# A nanobody against glucose-specific EIIA

The starting design is a nanobody that sets all three CDR loops against its target, the glucose-specific EIIA component of the bacterial phosphotransferase system. Every structure and binding outcome here comes from a prediction model, not from measurement.

Target sequence: MSETLILKAPVSGVVYPLERVPDPVFAQKLVGDGLSVDPTDSCLRAPCAGEVIHVHPASHALTLRTAEGVEVLMHIGIDTVSMKGAGFTPRVKAGDRVETGAPLIDFDLDAVATQAKSLLTQIIITSL

Starting nanobody: DVQLVESGGGSVQAGGSLRLSCAASGKSLSLYSVGWFRQAPGKEREGVAAGVVSPGLTYYADSVKGRFTVSLDNAENTVYLQMNSLKPEDTALYYCAAKPPRRFYSISPEEYDYWGQGTQVTVSS

A model of the two together, with the target as the first chain:
Amino acid sequence: MSETLILKAPVSGVVYPLERVPDPVFAQKLVGDGLSVDPTDSCLRAPCAGEVIHVHPASHALTLRTAEGVEVLMHIGIDTVSMKGAGFTPRVKAGDRVETGAPLIDFDLDAVATQAKSLLTQIIITSL
Amino acid sequence: DVQLVESGGGSVQAGGSLRLSCAASGKSLSLYSVGWFRQAPGKEREGVAAGVVSPGLTYYADSVKGRFTVSLDNAENTVYLQMNSLKPEDTALYYCAAKPPRRFYSISPEEYDYWGQGTQVTVSS
């Protein structure tokens, strides 16, 4: 029994394969498969309906779980954990249910562009 | 394939701090999910922290959230558990463990393939 999950882009921008991401955890697909986006806007939005199961304390990463149990990791930029929350404002918390398009995290695109290793933002179906 | 050795345990008064180390050989911990677990006498082993540390994909049990922090020193292939504001309830034998980075947020001990020997932490009133 297989199901198709359709994800809307969680942020506007140019799509790149994960292999182009300058972090081997993502580029080697160690935490799962997906793609990356070079963002042109500053609001990460829900790619599908689901429950927010984790928002990292630095607010640079968030995981959704769908009703079918599929987990979608969204990680804004590379080395953005080192910004310690500066430039990130979560709009949700763990336990919240969201619909496709719901705002999840606002981020300061200029701050990430200047302080992080990369703006490339990962959208990953994590391994079950 | 991966050998883990914990250190840094000891005795401390409530409110104090300790830093545990988990040094690894064989494979780079930056590419693994690393978990910290503890077991008090007569209790089940419980996870306190887990994740792929390098990109900041780390999760904490509610009982330690805000007090414990995981970090990685790639050059030393060592993961640390910084434990602040320690309470007597934190008294336990602490283990580090590693697994492939699947379900990297999991704190379920049965998912972990490699384990250290443990280091004792004792917190007195």

Residues are numbered sequentially along each chain, without an antibody scheme. CDR1 rests on target P24 and L30. CDR2 covers target V25, F26, V31 and L73 and reaches the histidines H54, H56, H60 and H75. CDR3 meets target L30, E71, L73 and L128.

All substitutions are in the nanobody. Each variant is made from, and compared with, the best design so far, called the parent.

## The CDR2 and CDR3 contacts

What does P55N do to a CDR2 proline that lies against target V25 and F26, its backbone hydrogen-bonded to H60 and H75? The variant is much more likely to bind, by the model, and becomes the parent. N55 trades those contacts for a hydrogen bond to target D23. In CDR3, R103 gains a salt bridge to target E71 and P101 reaches V25 and V31, so the benefit may come partly from the loops resettling.

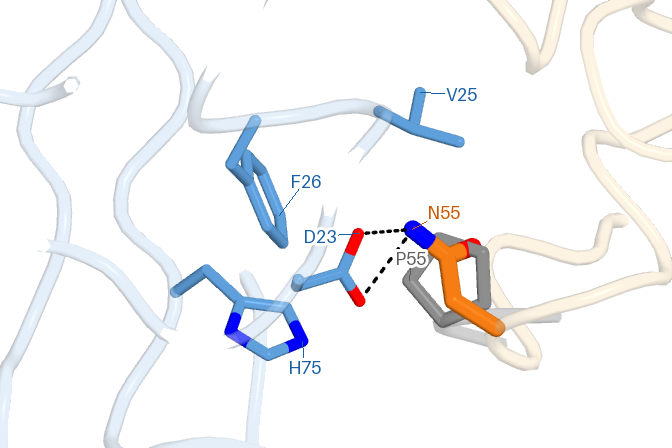
P55N beside target D23, V25, F26 and H75, with the old side chain gray, the new one orange and target residues blue. Only one of the repeated predictions is pictured each time, with dashes for its possible hydrogen bonds; some don't hold up in repeat predictions, and the text doesn't count them.

How does T58L + Y59P + R103P fare, given that T58 hydrogen-bonds to target H56, Y59 touches H54, and R103 adds backbone bonds with T126 to its salt bridge? It ranks far worse, and the model cannot place it reliably. Leucine has no hydroxyl, and proline has neither a charge nor a backbone NH, so several polar links may fail together.

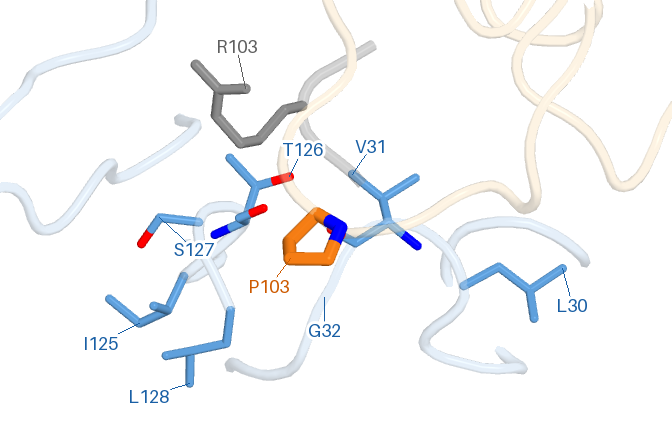
R103P overlaid on the parent's pose, near target V31, T126, S127 and L128.

Consider V52I + P101R + F104Y, where V52 touches target V25, P101 meets V25, L30 and V31, and F104 meets H54 and L73. Is there room for larger side chains? The combination is expected to reduce affinity sharply, and no dependable pose emerges. A charged arginine among nonpolar residues is a plausible cause, though the three substitutions cannot be separated.

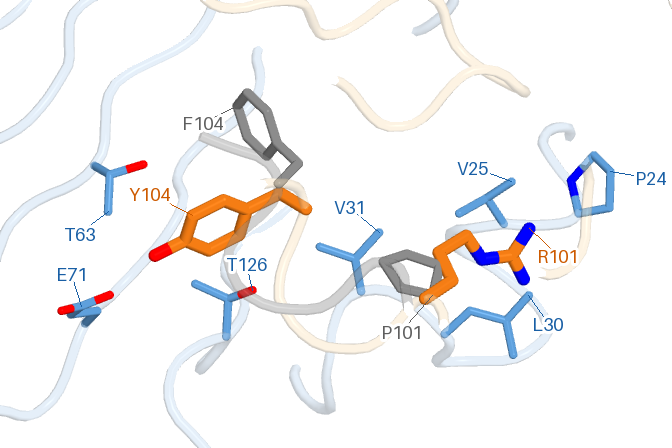
P101R + F104Y overlaid on the parent's pose, near target V25, L30, V31 and E71.

Does Y59F matter, taking the hydroxyl off the ring that leans on target H54? The ranking is about the same, and the parent stays. F59 keeps the contact, which suggests the hydroxyl contributes little.

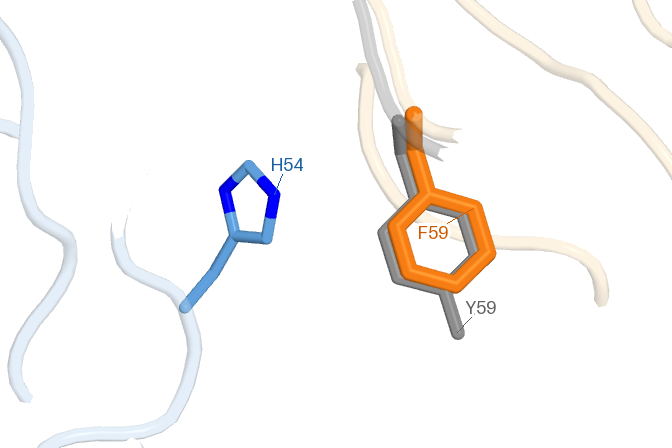
Y59F next to target H54.

## CDR1 and the length of CDR3

In CDR1, S30 only grazes target V25. What happens when S30Y puts a ring there? By the model, this variant is far less likely to bind. With no trustworthy pose to inspect, the cause is unclear, but this parent may be unable to accommodate the bulk.

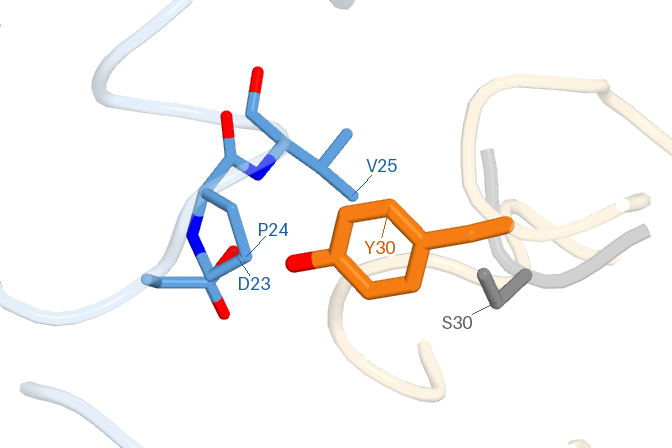
S30Y overlaid on the parent's pose, near target D23, P24 and V25.

What about R103A, which trims the arginine that pairs with target E71, touches S127 and bonds to T126? A large drop in affinity is expected, and the pose becomes uncertain. Alanine can still make backbone hydrogen bonds, so this parent probably depends on the long, charged side chain.

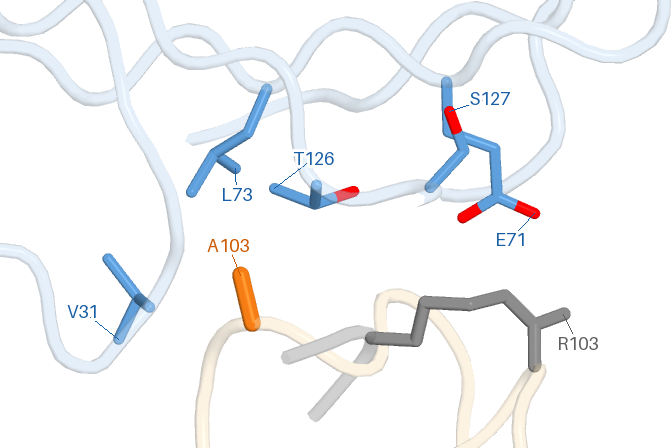
R103A with target V31, E71, L73, T126 and S127.

L57 sits against target F26, and R102 lies along V31 and L128. How does L57Y + R102L change matters? The pair ranks far below the parent, without a settled position on the target. Tyrosine may crowd F26, or leucine may lack arginine's reach.

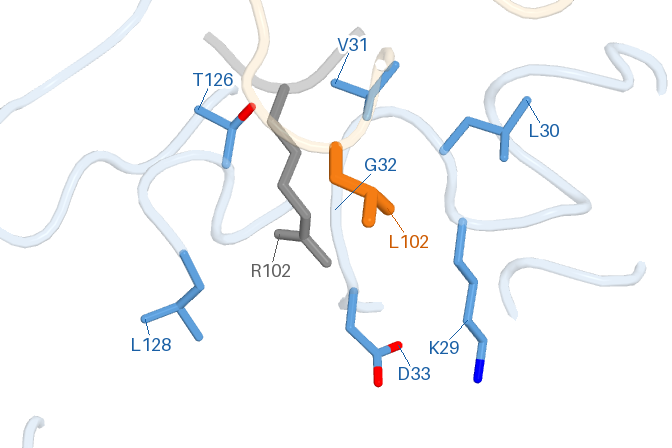
R102L overlaid on the parent's pose, near target L30, V31, D33 and L128.

Where does T58Q + Y105S lead, when T58 bonds to target H56, and Y105 spans I53, T63, E71 and T126 while hydrogen-bonding to E71? It is much less likely to bind, by the model, which finds no convincing arrangement. Serine probably cannot cover the tyrosine's surface, although the longer glutamine may also be at fault.

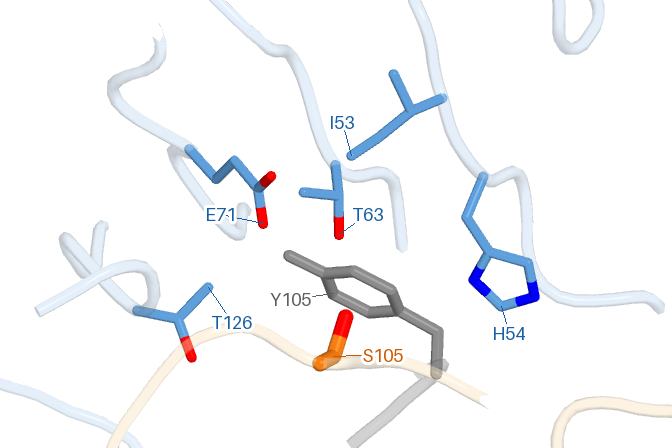
Y105S overlaid on the parent's pose, near target I53, T63, E71 and T126.

Would P101L suit the nonpolar patch of target V25, L30 and V31, where the proline rests? This substitution is expected to reduce affinity greatly and leaves the pose unresolved. Leucine is hydrophobic too, so proline's compact shape or its restraint on the backbone seems to be what counts.

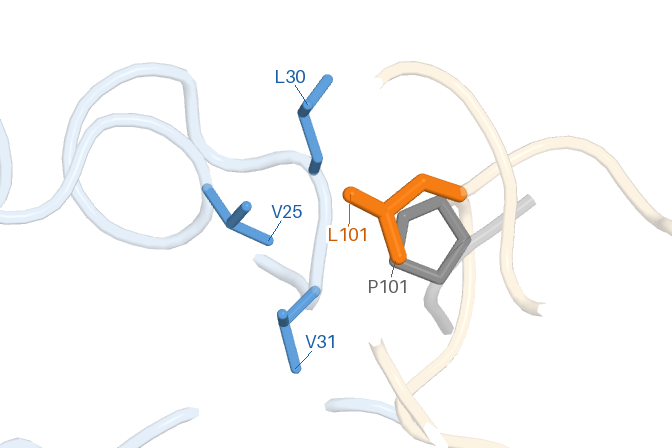
P101L overlaid on the parent's pose, near target V25, L30 and V31.

S30K + R102K + Y105R puts basic residues where the nanobody meets target V25, the V31 and L128 pair, and the surface around E71. How does the target receive them? The variant ranks far worse and has no reliable placement. Nearby acidic residues may not make up for the lost ring at 105, but any of the substitutions could be responsible.

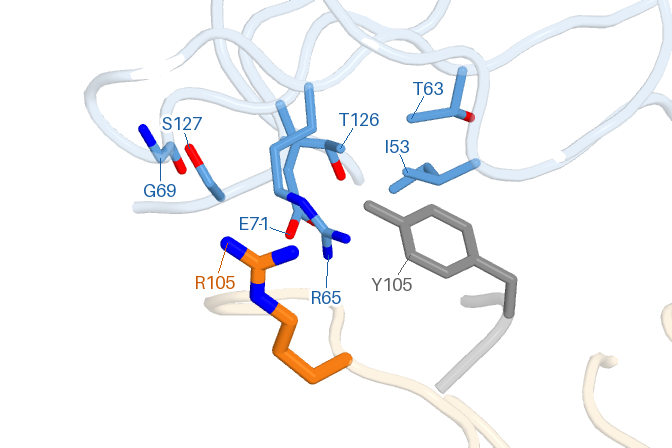
Y105R overlaid on the parent's pose, near target I53, T63, R65 and E71.

## CDR2 along the histidines

N55 bonds to target D23, Y59 touches H54, and S108 has no lasting target contact. What comes of N55I + Y59F + S108D? The variant ranks better, and all three substitutions pass into the new parent. I55 nestles against target V25 and F26 and restores the backbone bonds to H60 and H75, while L57 shifts from F26 to H56 and L73. F59 stays on H54, and D108 makes no steady contact. Isoleucine's nonpolar fit is an appealing explanation, but it is not isolated, and the original proline had the same partners.

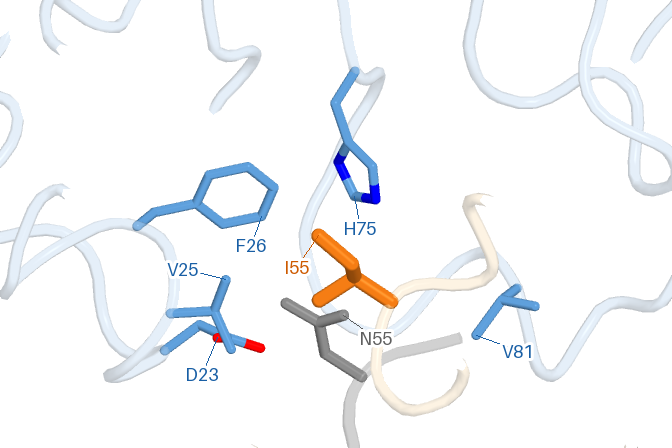
N55I among target D23, V25, F26, H75 and V81.

What if I55T + F59Y adds hydroxyls at both the V25 and F26 contact and the H54 contact? Predicted affinity falls steeply. T55 still touches target V25 and F26 but loses the backbone bonds to H60 and H75, and Y59 remains on H54. Since tyrosine and phenylalanine were interchangeable earlier, the smaller threonine is the likelier cause.

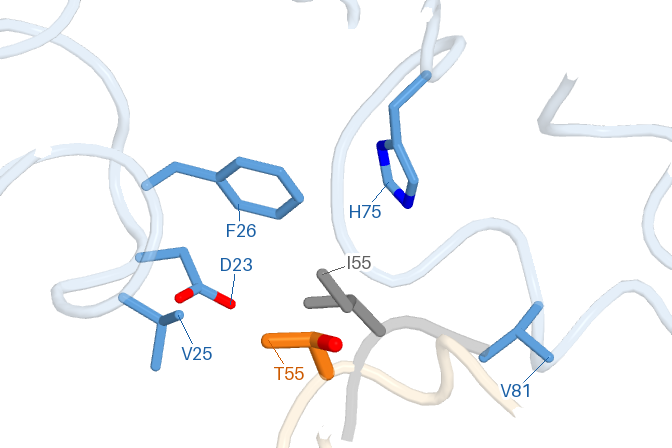
I55T among target D23, V25, F26, H75 and V81.

With F59Q, how does the contact with target H54 respond to having no ring at all? The variant is about as likely to bind as the parent, by the model, so F59 is kept. Q59 still touches target H54, and T58 gains a backbone bond to H56. Aromatic character appears optional here.

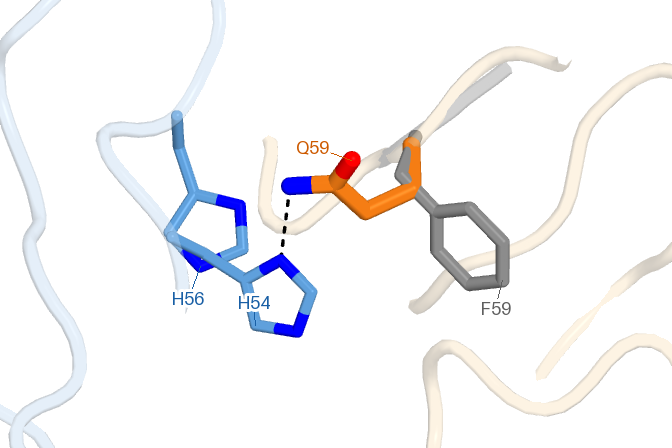
F59Q beside target H54 and H56.

## CDR1 beside target D23

S30 still only brushes target V25, and S33 has no steady contact. How does S30Y + S33A perform in this parent? It is expected to enhance affinity, and both substitutions are carried forward. Y30 hydrogen-bonds to target D23 and lies across D23, P24 and V25, while A33 stays out of contact and V52 leaves V25. S30Y alone fared badly earlier, so context matters. Perhaps replacing N55 freed target D23, or perhaps A33 helps the loop adjust.

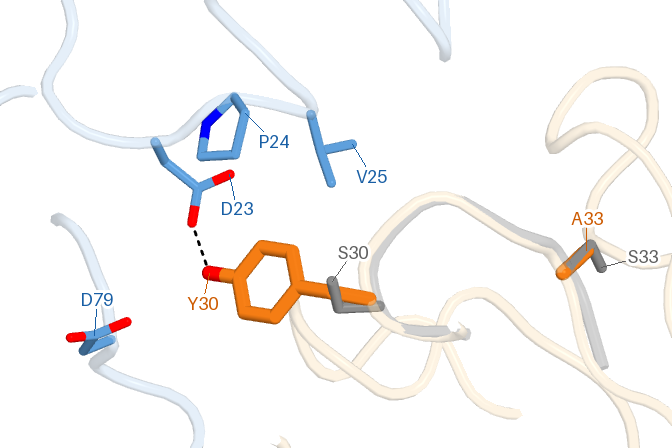
S30Y + S33A with target D23, P24, V25 and D79.

What follows from Y30W + F104S, which enlarges the ring on target D23, P24 and V25 and removes the one on V31? The design ranks far worse, and the model cannot settle on a pose. Tryptophan lacks tyrosine's hydroxyl and serine gives up a hydrophobic contact, so either could explain the decline.

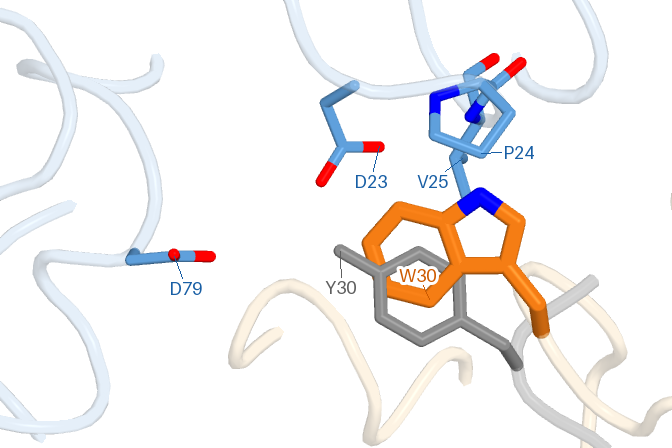
Y30W overlaid on the parent's pose, near target D23, P24, V25 and D79.

Y30L + T58S replaces that same tyrosine, along with a threonine now only skimming target H56 and P57. How do the smaller residues compare? Binding is much less likely, by the model. L30 of the nanobody hardly reaches target V25 and has no bond to D23. S58 gains hydrogen bonds to target H54 and H56, but I55 loses its bonds to H60 and H75. The new bonds seem not to repay those losses.

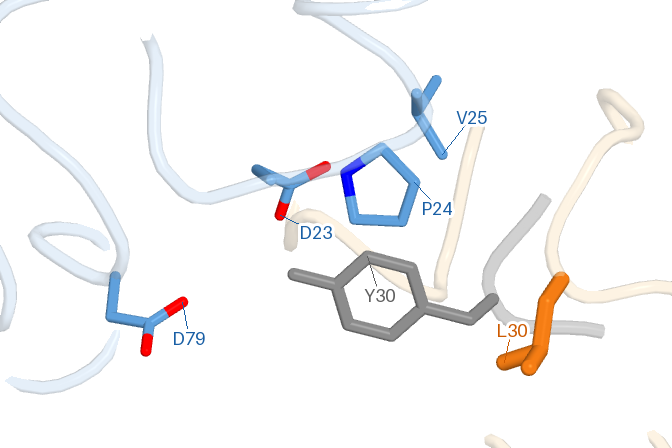
Y30L near target D23, P24, V25 and D79.

## What this target wants

The best design is S30Y + S33A + P55I + Y59F + S108D relative to the start. It ranks far better than the start, and its predicted interface is confident.

Final nanobody: DVQLVESGGGSVQAGGSLRLSCAASGKSLYLYAVGWFRQAPGKEREGVAAGVVSIGLTFYADSVKGRFTVSLDNAENTVYLQMNSLKPEDTALYYCAAKPPRRFYSIDPEEYDYWGQGTQVTVSS

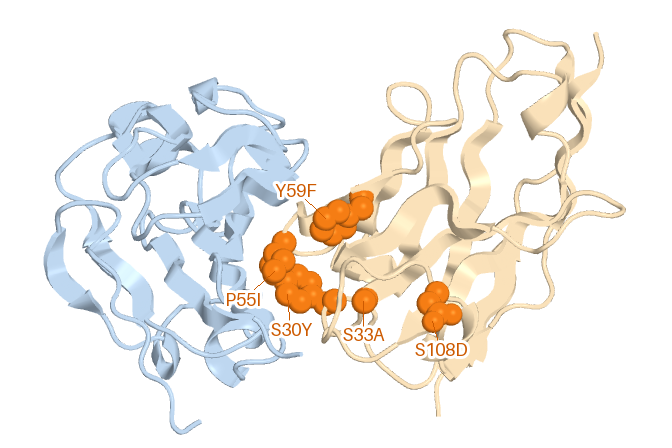
The final complex, with the target pale blue, the nanobody pale orange and side chains that differ from the start as orange spheres.

The predictions favor covering the target's nonpolar patch from P24 to V31 with the nanobody's L31, I55, P101 and F104, while L57 meets target H56 and L73. Isoleucine suits position 55, with its backbone bonded to target H60 and H75. At 30, they favor a tyrosine that both covers the patch's edge and bonds to target D23, though only alongside the other final substitutions. Position 59, against target H54, accepts tyrosine, phenylalanine or glutamine.

They disfavor replacing P101, even with hydrophobic leucine, and trimming R103, which mattered in an earlier parent although it is not among the final design's main contacts. Threonine at 55, tryptophan or leucine at 30, and substitutions at 52, 57, 58, 102, 104 and 105 also call for caution, though each was tested only in combination.